Fitting a nanobody to a charged site on a RimI-like acetylase

The chemical problem at this site is that acidic and basic side chains lie close together, with hydrophobic residues and exposed backbone between them. A binder has to replace the water around those groups with suitable partners, and a charge that suits one target residue may repel its neighbor. The target is annotated as a ribosomal protein S18 acetylase RimI-like enzyme from Sphingobacterium, and the binder is a 114-residue nanobody. Every structure and every effect on binding here is computed, not measured.

Target sequence: MDYITIERIGLSRQDEVIAYVLKARKELFPGLDHDRLPVDLSAFQATYIEDKQGAFLVGRNTRGDIVAAIGMLRYDGRFPFLKFRQDDAVEIVRLYVDKRYRRQGLGLKLFHALQDIARHQGVKTFYLHTHPFLSGALAFWTICGFRELVTKIHGDFETIHMLNSDLDVQVLH

Starting nanobody: DVQLQESGGGLVQAGGSLRLSCAASGSFTFGGNMGWWRQAPGKEREFVARIDYDSETELADSVKGRFTISIDSAENTLALQMNRLKPEDTAVYYCFARGSKTYWGQGTQVTVSS

Predicted starting complex, target first:
Amino acid sequence: MDYITIERIGLSRQDEVIAYVLKARKELFPGLDHDRLPVDLSAFQATYIEDKQGAFLVGRNTRGDIVAAIGMLRYDGRFPFLKFRQDDAVEIVRLYVDKRYRRQGLGLKLFHALQDIARHQGVKTFYLHTHPFLSGALAFWTICGFRELVTKIHGDFETIHMLNSDLDVQVLH
Amino acid sequence: DVQLQESGGGLVQAGGSLRLSCAASGSFTFGGNMGWWRQAPGKEREFVARIDYDSETELADSVKGRFTISIDSAENTLALQMNRLKPEDTAVYYCFARGSKTYWGQGTQVTVSS
Repeated sequence: MDYITIERIGLSRQDEVIAYVLKARKELFPGLDHDRLPVDLSAFQATYIEDKQGAFLVGRNTRGDIVAAIGMLRYDGRFPFLKFRQDDAVEIVRLYVDKRYRRQGLGLKLFHALQDIARHQGVKTFYLHTHPFLSGALAFWTICGFRELVTKIHGDFETIHMLNSDLDVQVLH
Repeated sequence: DVQLQESGGGLVQAGGSLRLSCAASGSFTFGGNMGWWRQAPGKEREFVARIDYDSETELADSVKGRFTISIDSAENTLALQMNRLKPEDTAVYYCFARGSKTYWGQGTQVTVSS
């Protein structure tokens, strides 16, 4: 069993991380356009390094290979039907764990490390979406403390919208 | 504070094409939930197109197959390619981007003559 080191990505490691994420994206979403660089990856520095609400983490094995990734970025409010406070919310994106490293707690370790960074920045609300065709994802995010808000069809994808928010426990109403 | 500026509007005959561009001031980088709305005379502002962080797009049904939204990350500009324009596309087109709040451009007029 390889020991996995979690690393927060800075300026010098961007290209390696982008390549890893693109490979994972092609595996998870083969029907998407893979000839163009997604917006967040083409603007990796601004999105994940310079924005205070941004961060990108990888897991590396003892050989230095990236075997897992997770990111967060400022939630952009693109789903106005969602009923939560969207100020200072972050969106969890780009979670991937290599098949050989799955079911060993690495995904949870990555999420907790990312969550700690976000909470030190004052973030109280975490948003994500996932899909039923991503095997095990709904169960994993539920274990991470996310709850389902709603499931909707967006284009060809059934999409499960999920929230983890400390603000939901404040009963002021 | 972020200012968005549209360009590329104008007068075009039906069946023609225009390309709109939107540039942001300062250090703002387009990274998600950006797009275009339009407003025709006497009507409410309506959604046209948006693009998210993964470059996934959504277009209004009335423009699907004719309009394409894109981002040029090197130039930090948002673009709307408008093909096979119809008189019904006549409107002021507004760029928007979501950051700490929603930012709107001042608008650019598109007029499609029959």

Numbering runs sequentially along each chain and follows no antibody scheme. In the starting model, the nanobody's CDR2 loop lies along the target's Val39 and Asp40 and reaches its Arg25, Arg78 and Arg94, while CDR1 and CDR3 meet at the target's Asp76. Each mutant is made from the best design so far and compared with it.

The first swap is Arg98→Lys in CDR3, where the arginine rests against the target's Asp76. The mutant ranks far worse, and the model cannot place it on the target with confidence. Since the charge is unchanged, arginine's longer reach or flat guanidinium group probably matters here.

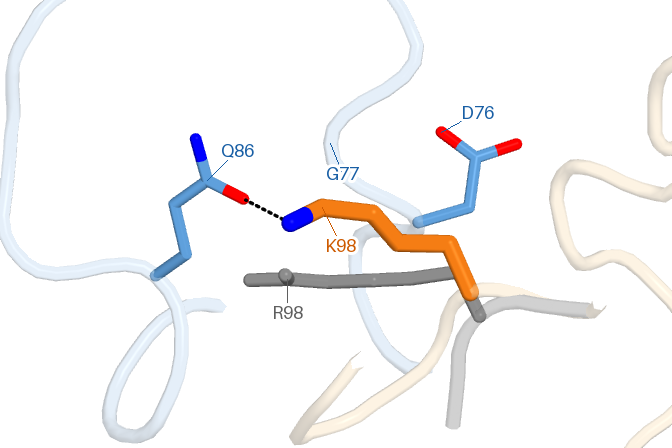
Arg98→Lys near the target's Asp76, Gly77 and Gln86, with the old side chain gray, the new one orange and target residues blue. Here and below, any dashes link polar atoms that lie close in one sampled model; a bond that most other predictions lack is treated as absent in the text.

Gly32→Tyr changes a CDR1 residue that only grazes the target's Val39 and Asp76. The calculation disfavors it and gives no reliable pose. There may be too little room for a ring, or the loop may need a backbone shape that comes easily only to glycine.

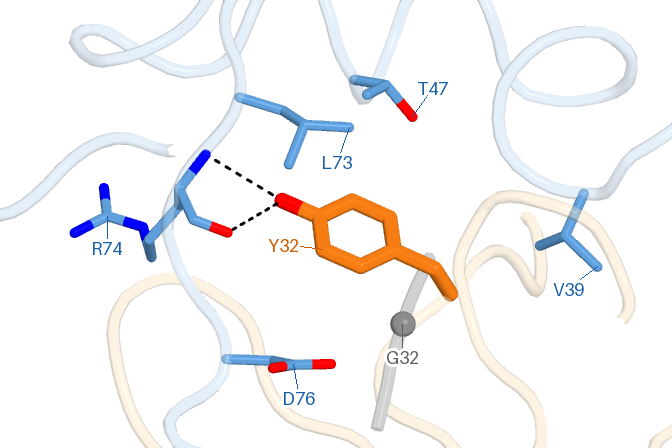
Gly32→Tyr with the target's Val39, Thr47, Leu73, Arg74 and Asp76.

Thr29→Ser removes a methyl group from a CDR1 residue that leans on the target's Ala46. Predicted binding is about the same. The serine lies against the target's Asp51 instead, so one peripheral contact seems to stand in for another. Thr29 is kept.

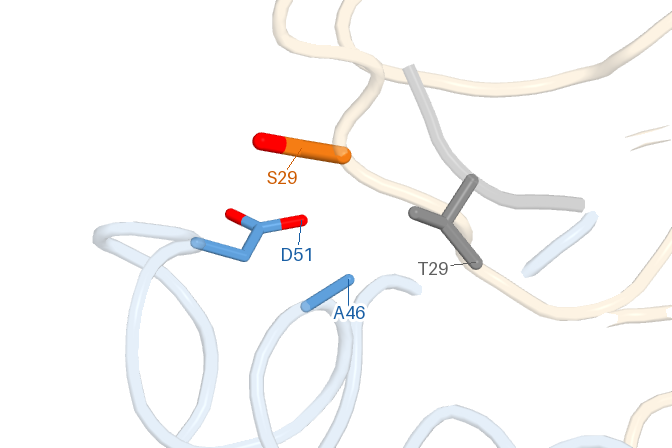
Thr29→Ser beside the target's Ala46 and Asp51, with the old binder laid onto the new pose.

Gly31→Gln and Ser55→Ile come together. Gly31 in CDR1 just brushes the target's Val39, and Ser55 in CDR2 hydrogen-bonds to that valine's backbone. The pair is predicted to diminish binding greatly, and no dependable complex emerges. Isoleucine has no hydroxyl to keep that bond, but the added bulk of glutamine could also be responsible.

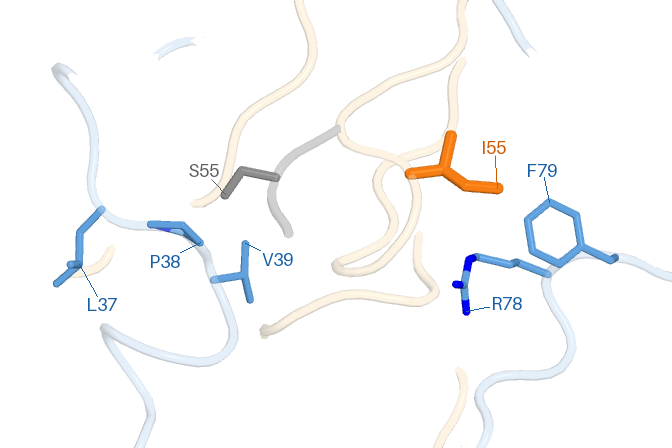
Ser55→Ile overlaid on the earlier pose, with the target's Leu37, Pro38, Val39, Arg78 and Phe79.

Another mutant combines Tyr53→Met with Ser55→Ala, the serine again being the partner of the Val39 backbone. Tyr53 in CDR2 forms backbone-to-backbone hydrogen bonds with the target's Val39 and Asp40 and nestles among its Asp40, Leu73, Arg78, Val93 and Arg94. This mutant is strongly disfavored, and its placement is uncertain. A flexible methionine may fill the space less well than a rigid ring, though the serine hydroxyl is lost at the same time.

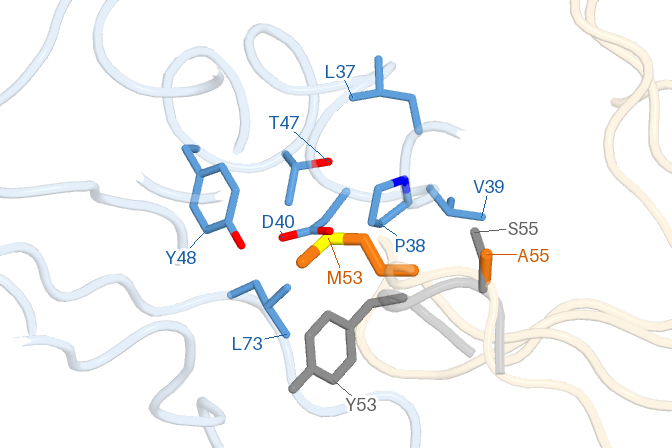
Tyr53→Met and Ser55→Ala overlaid on the earlier pose, with the target's Leu37 to Asp40, Thr47, Tyr48 and Leu73.

Tyr53→Trp enlarges that same enclosed ring, here paired with Arg98→Lys next to the target's Asp76. The result ranks far worse, with no trustworthy pose. The lysine has a large cost on its own, so this says little about tryptophan.

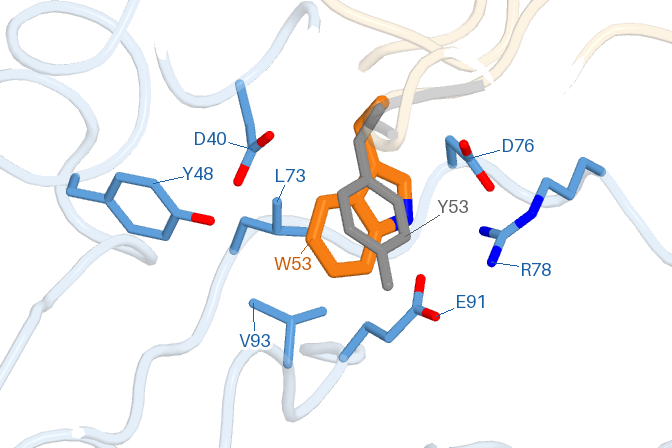
Tyr53→Trp overlaid on the earlier pose, among target residues including Asp40, Leu73, Arg78, Glu91 and Val93.

Asp52→Glu lengthens a CDR2 acid that forms a salt bridge with the target's Arg78, while Arg98→Val shortens the residue lying on the target's Asp76. Predicted binding falls sharply, and the docking is unresolved. A need for arginine at 98 would explain both this and the lysine result, although a misplaced carboxylate at 52 may contribute.

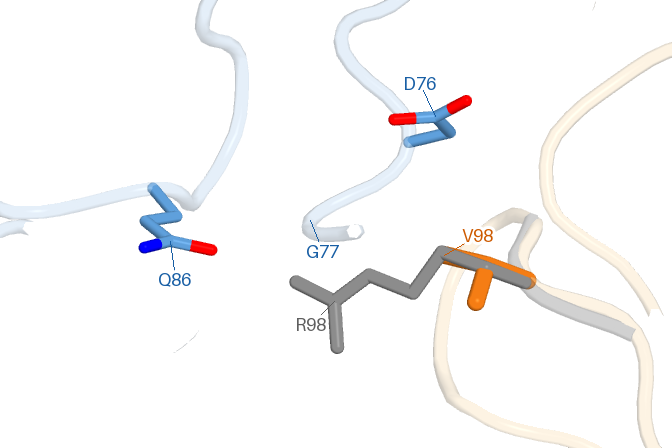
Arg98→Val overlaid on the earlier pose, near the target's Asp76, Gly77 and Gln86.

Asn33→Leu and Asp54→Gly alter CDR1 and CDR2 together. Asn33 touches the target's Asp76 and Arg78, with a backbone hydrogen bond to Asp76. Asp54 forms salt bridges with the target's Arg25 and Arg94 and a backbone hydrogen bond to Arg25, but also sits near the like-charged Asp40. The calculation heavily disfavors the pair and settles on no clear pose. Both swaps remove polar groups from charged surroundings, and their effects cannot be separated.

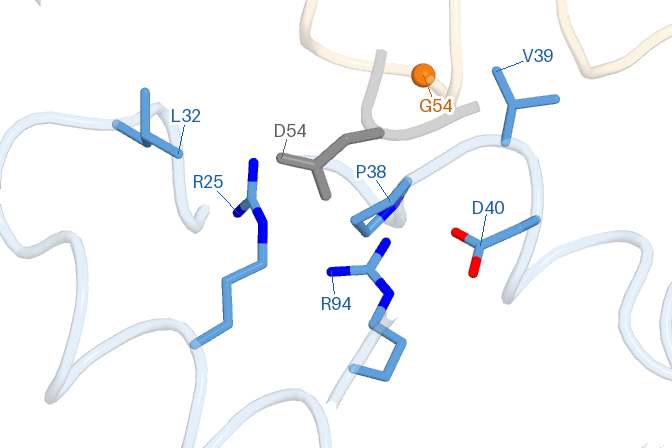
Asp54→Gly overlaid on the earlier pose, with the target's Arg25, Leu32, Pro38, Val39, Asp40 and Arg94.

Gly31→Val and Gly99→Arg put side chains on two glycines, one in CDR1 skimming the target's Val39 and one in CDR3 skimming its Arg74. Together they are predicted to boost binding greatly. Val31 now presses against Val39, as does the nanobody's Met34. Arg99 forms a salt bridge with the target's Asp51, despite the positive Arg74 nearby. The hydrophobic contact and the ion pair are both plausible sources of the gain, and neither is tested alone. This becomes the best design so far, and both swaps are carried forward.

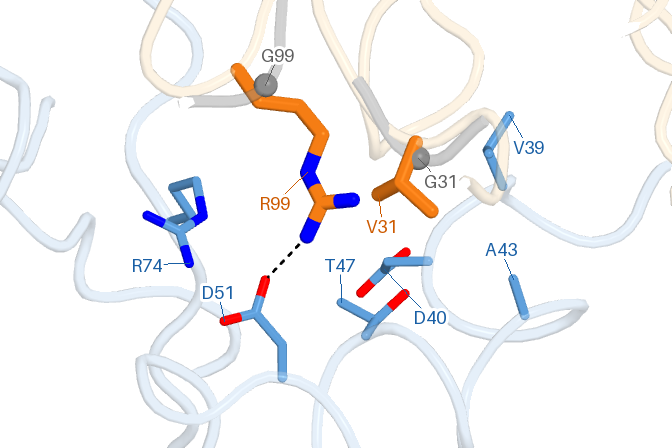
Gly31→Val and Gly99→Arg with the target's Val39, Asp40, Ala43, Thr47, Asp51 and Arg74.

Asp54→Phe puts a ring in place of the acid that sits between the target's Arg25 and Arg94 and close to its Asp40. It ranks far worse, and the model finds no convincing arrangement. As with the mutant containing glycine here, the likely reading is that pairing with the arginines is worth more than escaping the repulsion from Asp40.

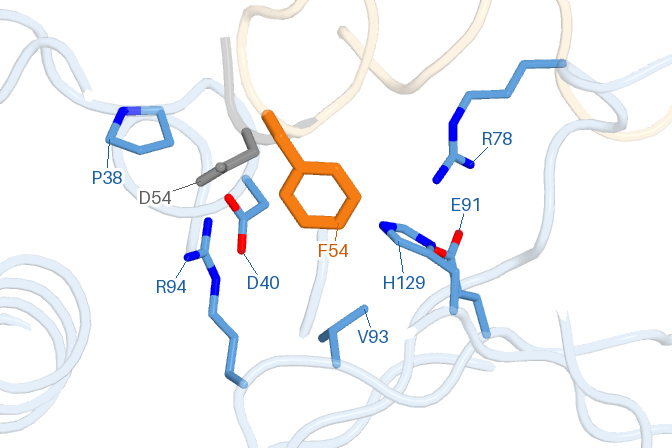
Asp54→Phe with the target's Pro38, Asp40, Arg78, Glu91, Val93, Arg94 and His129.

Asp52→Ala removes the carboxylate paired with the target's Arg78. A large drop in binding is predicted. Alanine makes only glancing contact with Val39 and Arg78, and other contacts go too: the nanobody's Val31 leaves Val39, its Tyr53 leaves Arg94, and its Glu56 loses a salt bridge to Arg25. Such scattered losses suggest that Asp52 helps position the loops as well as supplying a charge.

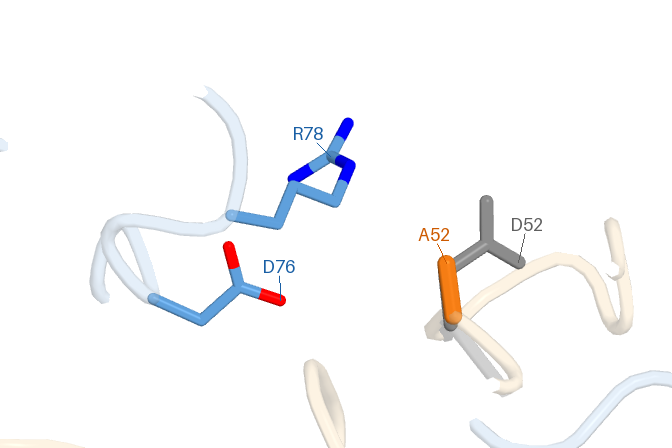
Asp52→Ala beside the target's Asp76 and Arg78.

Tyr53→Trp returns, this time with Ser55→Gly, changing both the ring among the target's Leu73, Arg78 and Val93 and the hydroxyl bonded to its Val39 backbone. The mutant ranks worse. Tryptophan keeps the backbone hydrogen bonds and adds a bond to the target's Glu91, but gives up contact with Arg78. Gly55 hardly reaches Val39, and the nanobody's Arg98 comes away from the target's Gly77. The larger ring can apparently fit, but either swap could account for the decline.

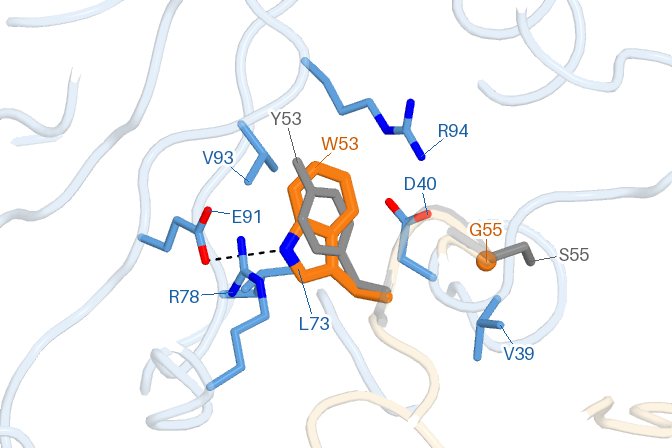
Tyr53→Trp and Ser55→Gly with the target's Val39, Asp40, Leu73, Arg78, Glu91, Val93 and Arg94.

Gly32→Ser adds a small polar side chain where the glycine now only brushes the target's Asp76. The calculation disfavors it. Serine does touch and hydrogen-bond to Asp76, but the nanobody's Val31 and Arg98 lose their contacts with Val39 and Gly77, respectively. With tyrosine also disfavored, it seems that even a small side chain here disturbs the fit by more than a hydrogen bond repays.

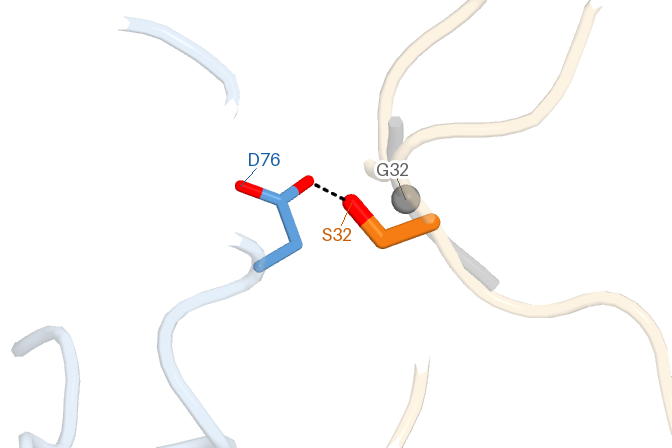
Gly32→Ser next to the target's Asp76.

Met34→Leu reshapes the CDR1 residue touching the target's Val39, and Arg99→Glu reverses the charge paired with its Asp51. This combination is predicted to diminish binding severely. Leu34 has no lasting target contact, and Glu99 merely grazes Arg74 and Asp76. The nanobody's Tyr53 loses Arg94, although its Ser55 gains a backbone hydrogen bond to Arg36. Losing the salt bridge and putting an acid near target aspartates is a likely cause, but the leucine's share is unknown.

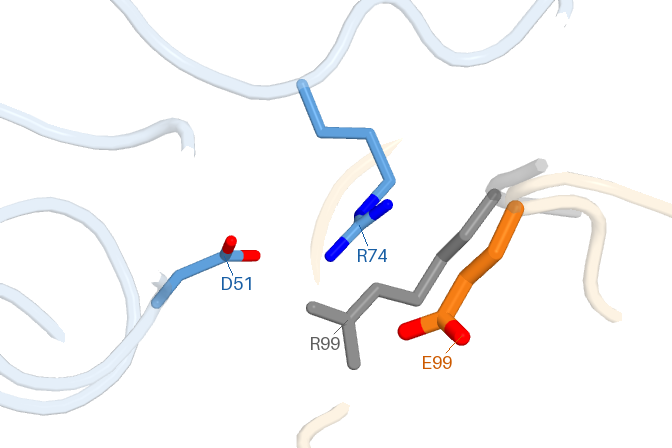
Arg99→Glu with the target's Asp51 and Arg74.

Lys101→Arg exchanges bases at a CDR3 position with no persistent target contact. The ranking is essentially unchanged. The arginine finds no partner either, and although the nanobody's Arg98 slips off the target's Gly77, that has no evident cost. Lys101 stays.

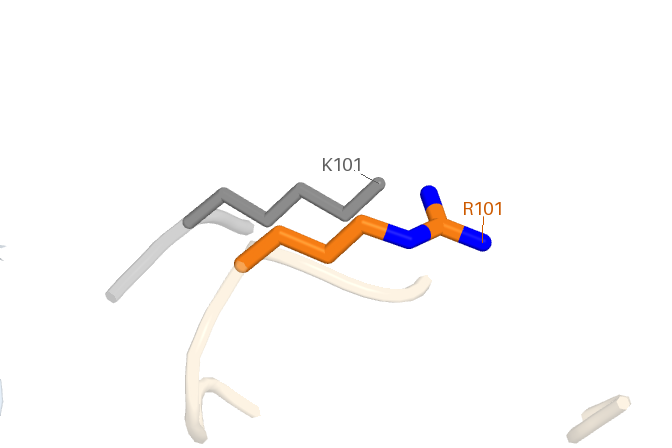
Lys101→Arg, with no target residue close enough to be drawn.

Met34→Ala cuts the side chain resting on the target's Val39 back to a methyl group. This mutant is favored by the calculation and is kept. Ala34 has no stable target contact of its own, but the nanobody's Ser55 gains backbone hydrogen bonds with Arg36 and Leu37, and its framework Ser73 settles against Ser42. The smaller residue may let the surrounding parts seat more closely. Since the touch on Val39 proves dispensable, its loss is also an unlikely explanation for the result with Leu34 and Glu99.

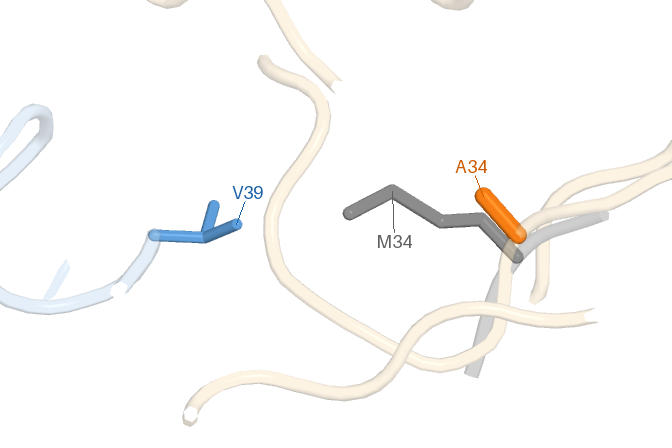
Met34→Ala near the target's Val39.

The best design overall carries Gly31→Val, Met34→Ala and Gly99→Arg. It ranks far better than the start, and its interface is predicted with confidence.

Final nanobody: DVQLQESGGGLVQAGGSLRLSCAASGSFTFVGNAGWWRQAPGKEREFVARIDYDSETELADSVKGRFTISIDSAENTLALQMNRLKPEDTAVYYCFARRSKTYWGQGTQVTVSS

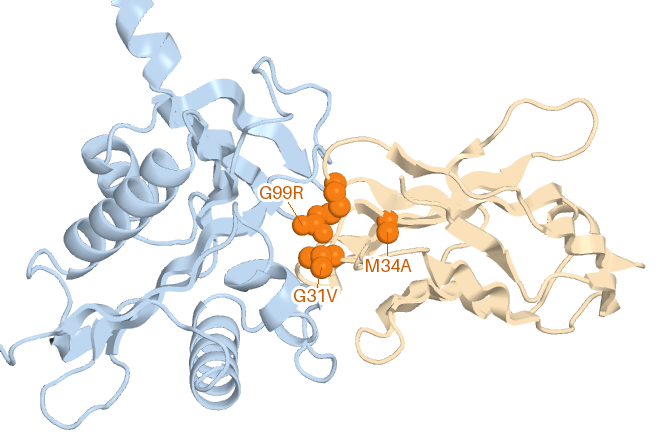
The whole final complex, with the target pale blue, the nanobody pale orange and the side chains that differ from the start as orange spheres.

For this target, the predictions favor a CDR2 that follows the exposed backbone from Arg36 to Asp40. In the nanobody, that means tyrosine at 53 against the target's Leu73, Arg78 and Val93, a small hydroxyl at 55, and acids at 54 and 56 facing Arg25, with Asp54 also reaching Arg94. Aspartate is preferred at 52, even though its salt bridge to Arg78 is not seen in the final model. The case for Tyr53 and Ser55, like that for Asn33, rests on contacts and paired swaps only.

Around the target's Asp76, the predictions favor Asn33 and specifically arginine at 98, with another arginine at 99 to reach Asp51. Valine at 31, which ends up against the target's Thr47, is favored in combination with Arg99, and alanine is preferred to methionine at 34. Positions 29 and 101 tolerate the conservative swaps tried. The changes to avoid are a side chain at 32, lysine at 98, removal of the acid at 52 or 54, and probably an acid at 99.